Researcher: The target is a GAF domain-containing protein from Catellatospora sp. TT07R-123.

Target sequence: MRSTVRFARVLFSAHSASVFLHRPDSETLVLEATSEQYADSILGIEMPSSQGIAGWVFQTGESIIADELDTAPQFSRDVAEKTGYLPRCILATPLETDGVVFGVVEVLDPTTPIVDSMQTLELLQELSRQCCSSLAALNVLNDDMVGSRFSLERLLQHVKYLSSLEDPAAQDFLRALESATDAYVRR

Starting binder sequence: SYDHLTENEKIVEMVKVLFRMLVVEGEINMIKAIIRLVKKHIKKAKAVKKKSGAHKKFIKALEAFLADDKEILAEKEEEQEELFETLEAIGAAN

Computed backbone of the complex, before any changes:
Amino acid sequence: MRSTVRFARVLFSAHSASVFLHRPDSETLVLEATSEQYADSILGIEMPSSQGIAGWVFQTGESIIADELDTAPQFSRDVAEKTGYLPRCILATPLETDGVVFGVVEVLDPTTPIVDSMQTLELLQELSRQCCSSLAALNVLNDDMVGSRFSLERLLQHVKYLSSLEDPAAQDFLRALESATDAYVRR
Amino acid sequence: SYDHLTENEKIVEMVKVLFRMLVVEGEINMIKAIIRLVKKHIKKAKAVKKKSGAHKKFIKALEAFLADDKEILAEKEEEQEELFETLEAIGAAN
């Protein structure tokens, strides 16, 4: 998610971009990623899944450009105060997979010259789809992604040595390692 | 060197950087998950009062693995920042 918010901020020349993810247990949206400079102070902030622009996008599944926030019924000043920034314009689109909305991408105060508001929303929607599908597809796209900066061989040497040990705890660890890495290889 | 790009060419170059950023982010997340797992198993292994030679080798093996995982994480986090700087340079070009 950090890559998505950093990309969106640059693409739209915005003040910031953020990703909120839905927590069904508490019916909240949680700030999962942000391009804000003071990210550590606001990451993990929760709000009702019905509150603000993000709540509206989550509940409706619709994208929005909200540029007159003083009169926008969806806008929540309380949410802006929690993040420490009061925007003039918000672009927002749902994050969805298999037809289920699981989060929201928000872009605050974009400055990209945009002639057609629909083109702006379509671009943000496409970015959101790419975010949702990214990791499994990228393993196919570029052989130099496995280059000198990441050494799978360094990790494999540790696994080979651990597998040679006659301690049952080593086998327990190797099974746990296989399970944990399978979650990153699928999709 | 990006100042010669058209708007469409800028978008193409930014998308290429985005794909690389997504791969590196996935690698960072995987390495962080491995580090958490290794730390958990070191703590578990050290709590056992059994002092077999094989068990002592296992603890040392995990500690060596953890040290390399942390070094790889630092290298990947540096790569992530370099990619972001490239993205900003493309976005700022006219």

Modeller: All the structures and binding outcomes here are computational predictions, not measurements.

Researcher: Is binding lost with His41Tyr in the binder?

Modeller: No, it is predicted to be preserved. His41, on the binder's first helix, rests against target Phe173. Tyrosine keeps that contact, reaches target Ala176 and hydrogen-bonds to target Asp172. The added contacts bring no clear benefit, so the starting design remains the baseline.

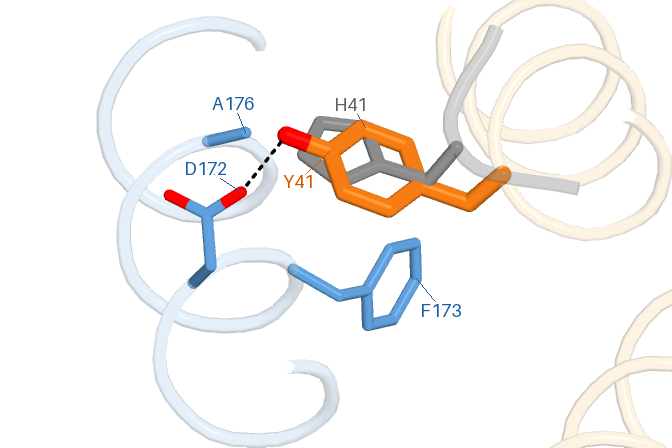
His41Tyr beside target Asp172, Phe173 and Ala176, with the old side chain gray, the new one orange and target residues blue. Dashes in these pictures mark polar contacts in a single prediction; the text follows the consensus of the predictions, so the two can differ.

Researcher: Is Leu18Tyr a gain-of-affinity change?

Modeller: Yes, predicted affinity improves. Leu18, on the first helix, touches only Phe7 of the target. Tyrosine also reaches target Ser3, Thr4 and Leu127, and hydrogen-bonds to Thr4. A large ring with a polar tip probably suits this mix of greasy and polar neighbours. This variant becomes the baseline.

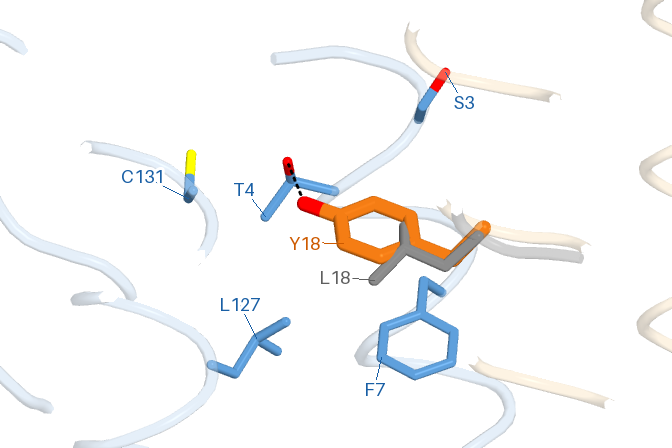
Leu18Tyr with target Ser3, Thr4, Phe7 and Leu127.

Researcher: In short, what is the expected effect of Tyr18Leu + Leu37Asp + Phe65Leu?

Modeller: It is expected to diminish binding. Position 18 falls back to target Phe7 alone. On the first helix, Asp37 gives up leucine's contacts with target Phe173, Ala176 and Leu177, and only grazes Ala180. On the second, Leu65 keeps target His158 and Phe173 but loses Leu155 and Leu177. Each change removes packing, so any could contribute. None is kept.

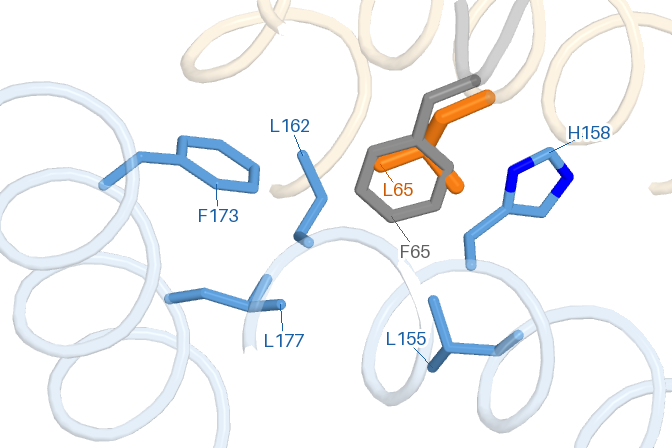
Phe65Leu among target Leu155, His158, Phe173 and Leu177.

Researcher: Does Phe58His lose or gain affinity relative to the baseline?

Modeller: It loses a great deal of predicted affinity. Phe58, on the second helix, sits among target Leu162, Leu165, Ala169, Ala170 and Phe173. The variant cannot be placed reliably, so its contacts are unknown, but smaller, more polar histidine is probably a poor match for that hydrophobic pocket. Phe58 stays.

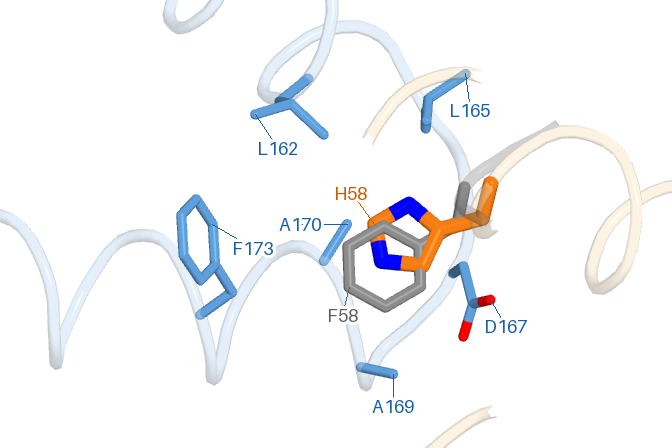
Phe58His laid onto the baseline's pose, near target Leu162, Leu165 and Phe173.

Researcher: In what direction, if any, would Glu25Leu move binding?

Modeller: Sharply downward, by prediction. Glu25, on the first helix, hydrogen-bonds to the backbone of target Met1, Arg2 and Ser3, and to the Ser3 side chain. A leucine side chain cannot make such bonds, which may explain why no dependable binding arrangement emerges. The baseline keeps Glu25.

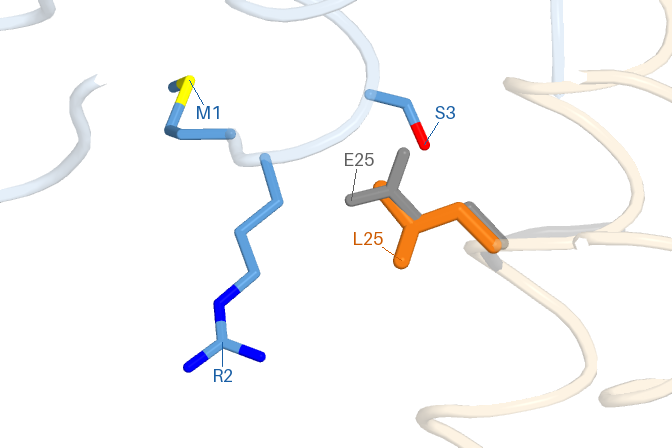
Glu25Leu beside target Met1, Arg2 and Ser3.

Researcher: If Val38Trp + Lys57Trp + Leu87Glu were made, would it lose grip on the target?

Modeller: Yes, its modelled grip loosens greatly. In the baseline, binder Val38 meets target Phe173, binder Lys57 skims target Tyr161 and Leu165, and binder Leu87 lies against target Phe7 and Val10. The variant has no trustworthy placement. Crowding by tryptophan and a charge on a hydrophobic patch are plausible causes, but they cannot be separated. The baseline stands.

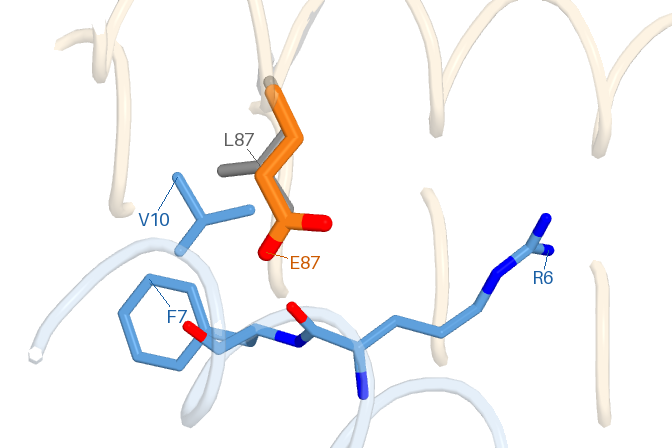
Leu87Glu laid onto the baseline's pose, near target Arg6, Phe7 and Val10.

Researcher: Is binding lost with Phe58Arg + Leu62Tyr?

Modeller: Yes, predicted binding declines. Arg58 forms a salt bridge with target Asp167 but retains only Leu165 from the pocket. Tyr62, a helical turn away, keeps target Leu162 and trades Phe173 for Tyr161 and Leu165. The binder also shifts, and its Asp69 pairs with target Arg154. The new charge pairs apparently fail to make up for the lost packing, and neither change is kept.

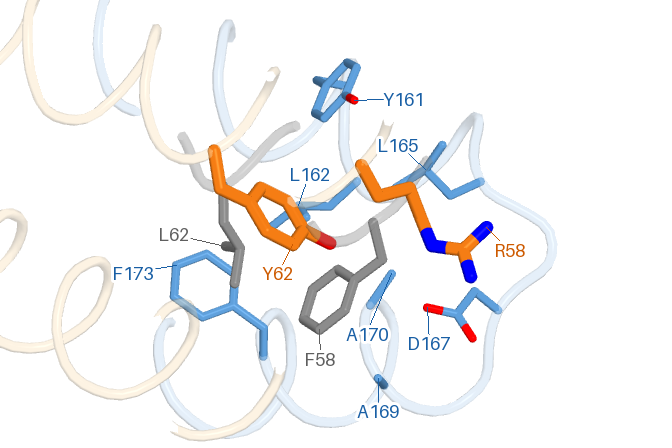
Phe58Arg + Leu62Tyr with target Tyr161, Leu162, Leu165, Asp167 and Phe173.

Researcher: Does Asp68Glu raise affinity?

Modeller: No, computed affinity is about unchanged. Asp68, on the second helix, leans on target His158 and hydrogen-bonds to it. The longer glutamate keeps the bond and adds a salt bridge to target Arg154. Elsewhere the binder gains packing on target Phe150 and loses some on Leu162, so the effects may cancel. Asp68 stays.

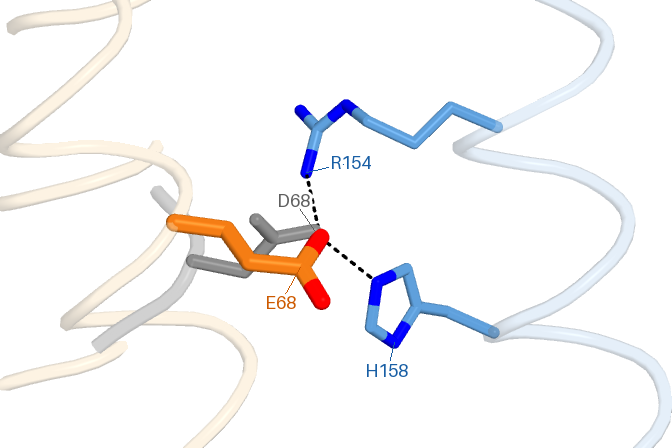
Asp68Glu beside target Arg154 and His158.

Researcher: What is the expected effect of Gly91Val?

Modeller: It is expected to have essentially no effect. Gly91, late in the second helix, hardly reaches target Val10. Valine settles against that residue, as does binder Phe84, but this extra hydrophobic contact seems too modest to matter. The change is not carried forward.

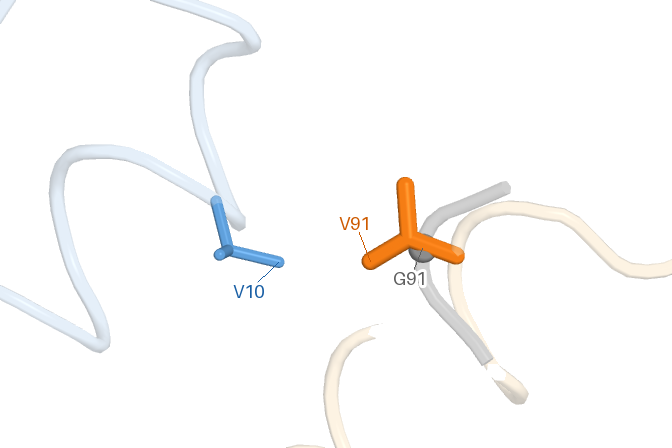
Gly91Val beside target Val10.

Researcher: Does the Phe19Arg variant lose or gain affinity?

Modeller: It gains predicted affinity. Phe19, on the first helix, only brushes target Gln130 and Leu138. Arginine hydrogen-bonds to Gln130, and binder Tyr18 now touches that residue too. A long polar side chain probably serves this spot better than a ring with little to rest on. Arg19 joins Tyr18 in the baseline.

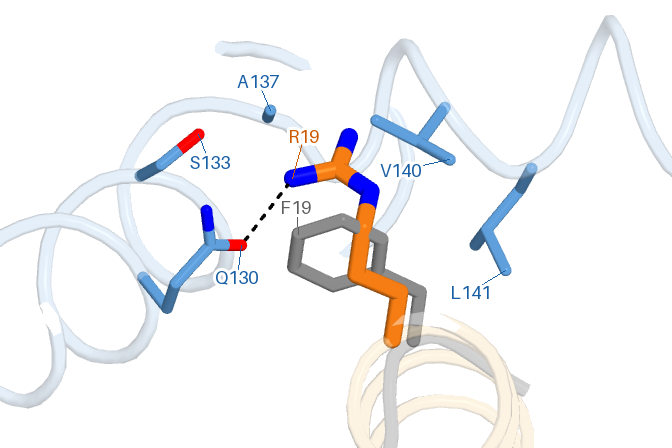
Phe19Arg with target Gln130, Ser133 and Ala137.

Researcher: Which way, if at all, would His41Thr + Phe58His move binding?

Modeller: Far downward, in the prediction. Thr41 touches target Ala169 instead of Phe173, and His58 holds only Leu165 of the target's pocket. The binder shifts, and its Asn29 loses a backbone hydrogen bond to target Tyr184. Phe58His is very damaging alone, so it is the likely main cause, though Thr41 may contribute. Neither is kept.

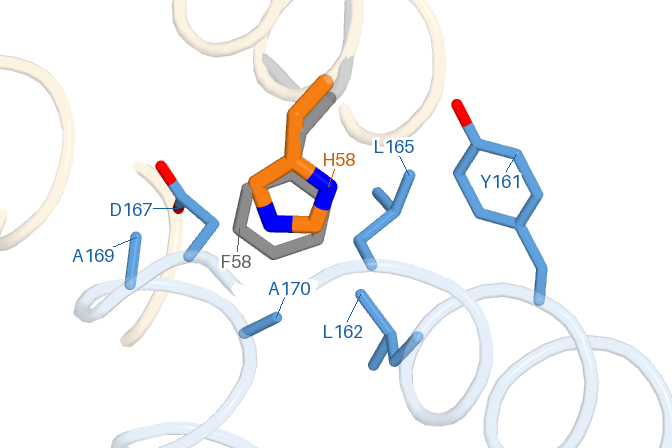
Phe58His, with the old binder laid onto the new pose, near target Leu162, Leu165 and Ala169.

Researcher: Would Met14Ile + Val23Glu + Phe58Lys lose grip on the target?

Modeller: Yes, its grip is predicted to loosen severely. In the baseline, binder Met14 contacts target Leu11, binder Val23 grazes target Leu141, and binder Phe58 fills its pocket. No reliable complex emerges for the variant. Charged lysine in that pocket is a reasonable suspect, given the other losses at 58, but it is not isolated here. The baseline holds.

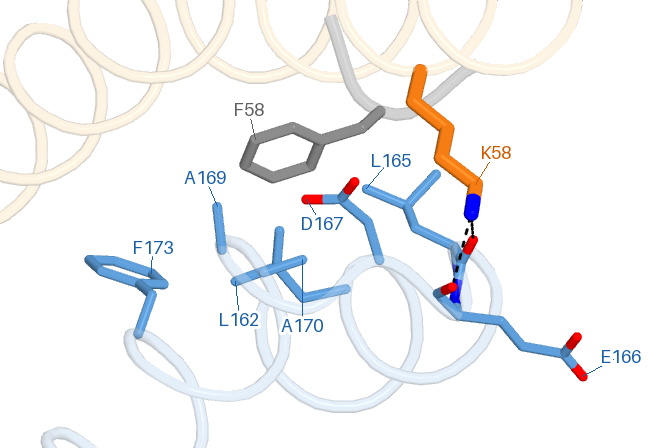
Phe58Lys among target Leu162, Leu165, Asp167 and Phe173.

Researcher: Is binding lost with Leu22His + His41Ile?

Modeller: Yes, predicted binding declines steeply. On the first helix, Leu22 lies against target Ser134 and His41 against target Phe173. The variant's position on the target is uncertain, so contacts cannot explain the loss or assign it to either change. Both are dropped.

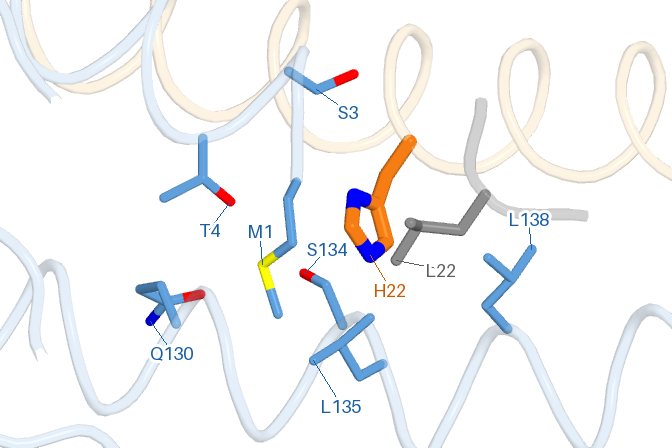
Leu22His near target Ser3, Ser134, Leu135 and Leu138.

Researcher: Is Phe58Tyr a gain-of-affinity change?

Modeller: No, modelled affinity is about the same. Tyrosine keeps all of phenylalanine's pocket contacts, touches target Asp167 and hydrogen-bonds to the backbone of target Ala169. Set beside histidine, arginine and lysine, it suggests that a large, mostly hydrophobic ring is what matters, with the hydroxyl adding little. Phe58 stays.

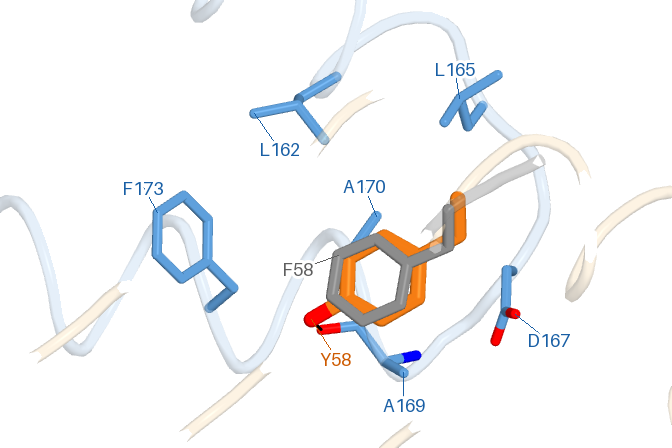
Phe58Tyr with target Leu162, Asp167, Ala169 and Phe173.

Researcher: What effect should I expect from Val23Ala + Asp69Glu + Glu71Gln?

Modeller: No appreciable effect on binding is expected. Binder positions 23 and 69 make only glancing contact before and after. On the second helix, Gln71 loses glutamate's salt bridge to target Arg154, and binder Glu75 loses its own as well. Those bridges seem to contribute little, perhaps because water competes for the charges. The baseline is unchanged.

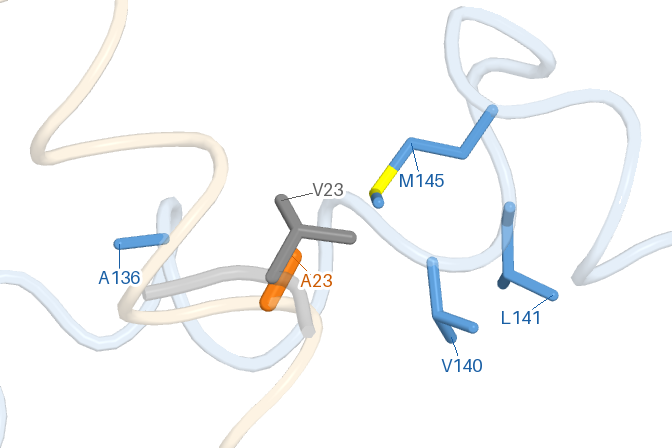
Val23Ala near target Ala136, Leu141 and Met145.

Researcher: Does Val23Met + Glu27Arg + Leu37Val lose or gain affinity against the baseline?

Modeller: It is predicted to gain affinity. All three sit on the first helix. Met23 rests on target Leu138, whereas valine only skims Leu141. Arg27 keeps glutamate's hydrogen bond to target Ser148, lies along Val140 and Phe150, and forms a salt bridge with Asp143. Val37 holds target Phe173 and Ala176 but loses Leu177. The added reach at 23 and 27 plausibly helps, though no single change can be credited. All three enter the baseline.

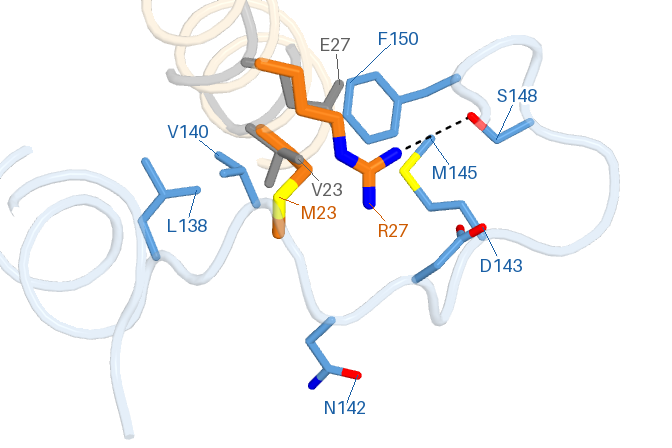
Glu27Arg + Val23Met with target Leu138, Val140, Asp143, Ser148 and Phe150.

Researcher: In what direction, if any, would Lys76Leu + Phe84Asp move binding?

Modeller: Upward, as computed. On the second helix, Leu76 keeps lysine's contact with target Phe150 but gives up its hydrogen bond to Ser148. Phe84 merely rests against target Arg6, while aspartate stays there and forms salt bridges with both Arg2 and Arg6. Binder Tyr18 and Arg19 also exchange target Gln130 for Ser134. Matching the positive patch is a plausible reason for the gain, but neither change is seen alone. Both are carried forward.

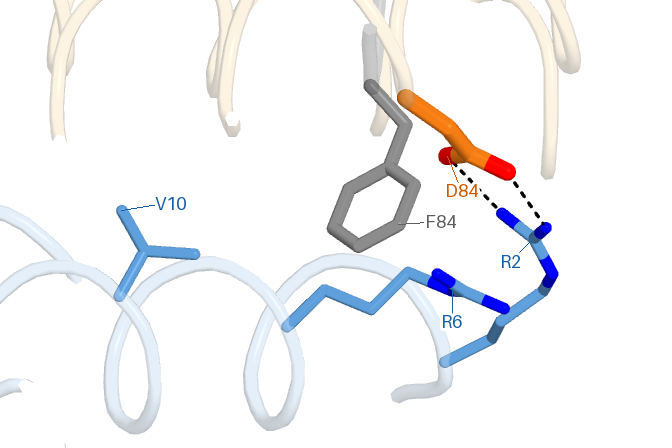
Phe84Asp beside target Arg2, Arg6 and Val10.

Researcher: Which design is best overall?

Modeller: The one carrying Leu18Tyr + Phe19Arg + Val23Met + Glu27Arg + Leu37Val + Lys76Leu + Phe84Asp. It is predicted to bind far better than the start, and its interface is modelled with confidence.

Its sequence: SYDHLTENEKIVEMVKVYRRMLMVEGRINMIKAIIRVVKKHIKKAKAVKKKSGAHKKFIKALEAFLADDKEILAELEEEQEELDETLEAIGAAN

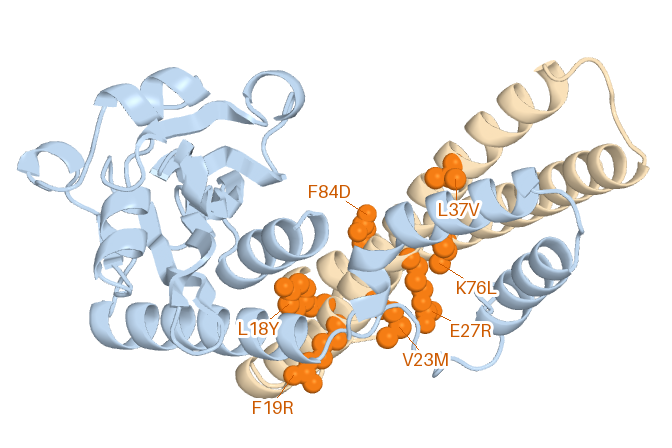
The whole final complex, with the target pale blue, the binder pale orange and side chains that differ from the start as orange spheres.

Researcher: What does this target want from a binder?

Modeller: The predictions favor hydrophobic cover for the target surface around Leu162 and Phe173. Binder position 58 does best with phenylalanine or tyrosine, with Val37, Val38, Leu62 and Phe65 packing nearby. Binder Met30, Ile31, Ile72 and Leu76 extend that cover to target Phe150.

Near the start of the target chain, they favor well-placed polar groups: binder Glu25 for the target backbone, Tyr18 for target Thr4 and Phe7, and Asp84, introduced together with Leu76, for target Arg2 and Arg6. Binder Met14 and Leu87 supply hydrophobic contact around target Phe7.

Long polar side chains also fare well. In the final model, binder Arg19 hydrogen-bonds to target Ser133 and Ser134, and binder Arg27 to the backbone of target Val140 and Asn142. Their partners vary between models, and binder Met23 shows no steady contact in the final one, so those details are less certain.

The predictions argue against histidine at 58, probably a positive charge there too, and leucine in place of Glu25. Combined changes also counsel caution over acids at 37 or 87, tryptophans at 38 and 57, and replacing Leu22 and His41 together. Extra contacts at 41, 68 or 91 bring no clear predicted gain, so keeping the pocket filled and the backbone hydrogen bonds intact comes first.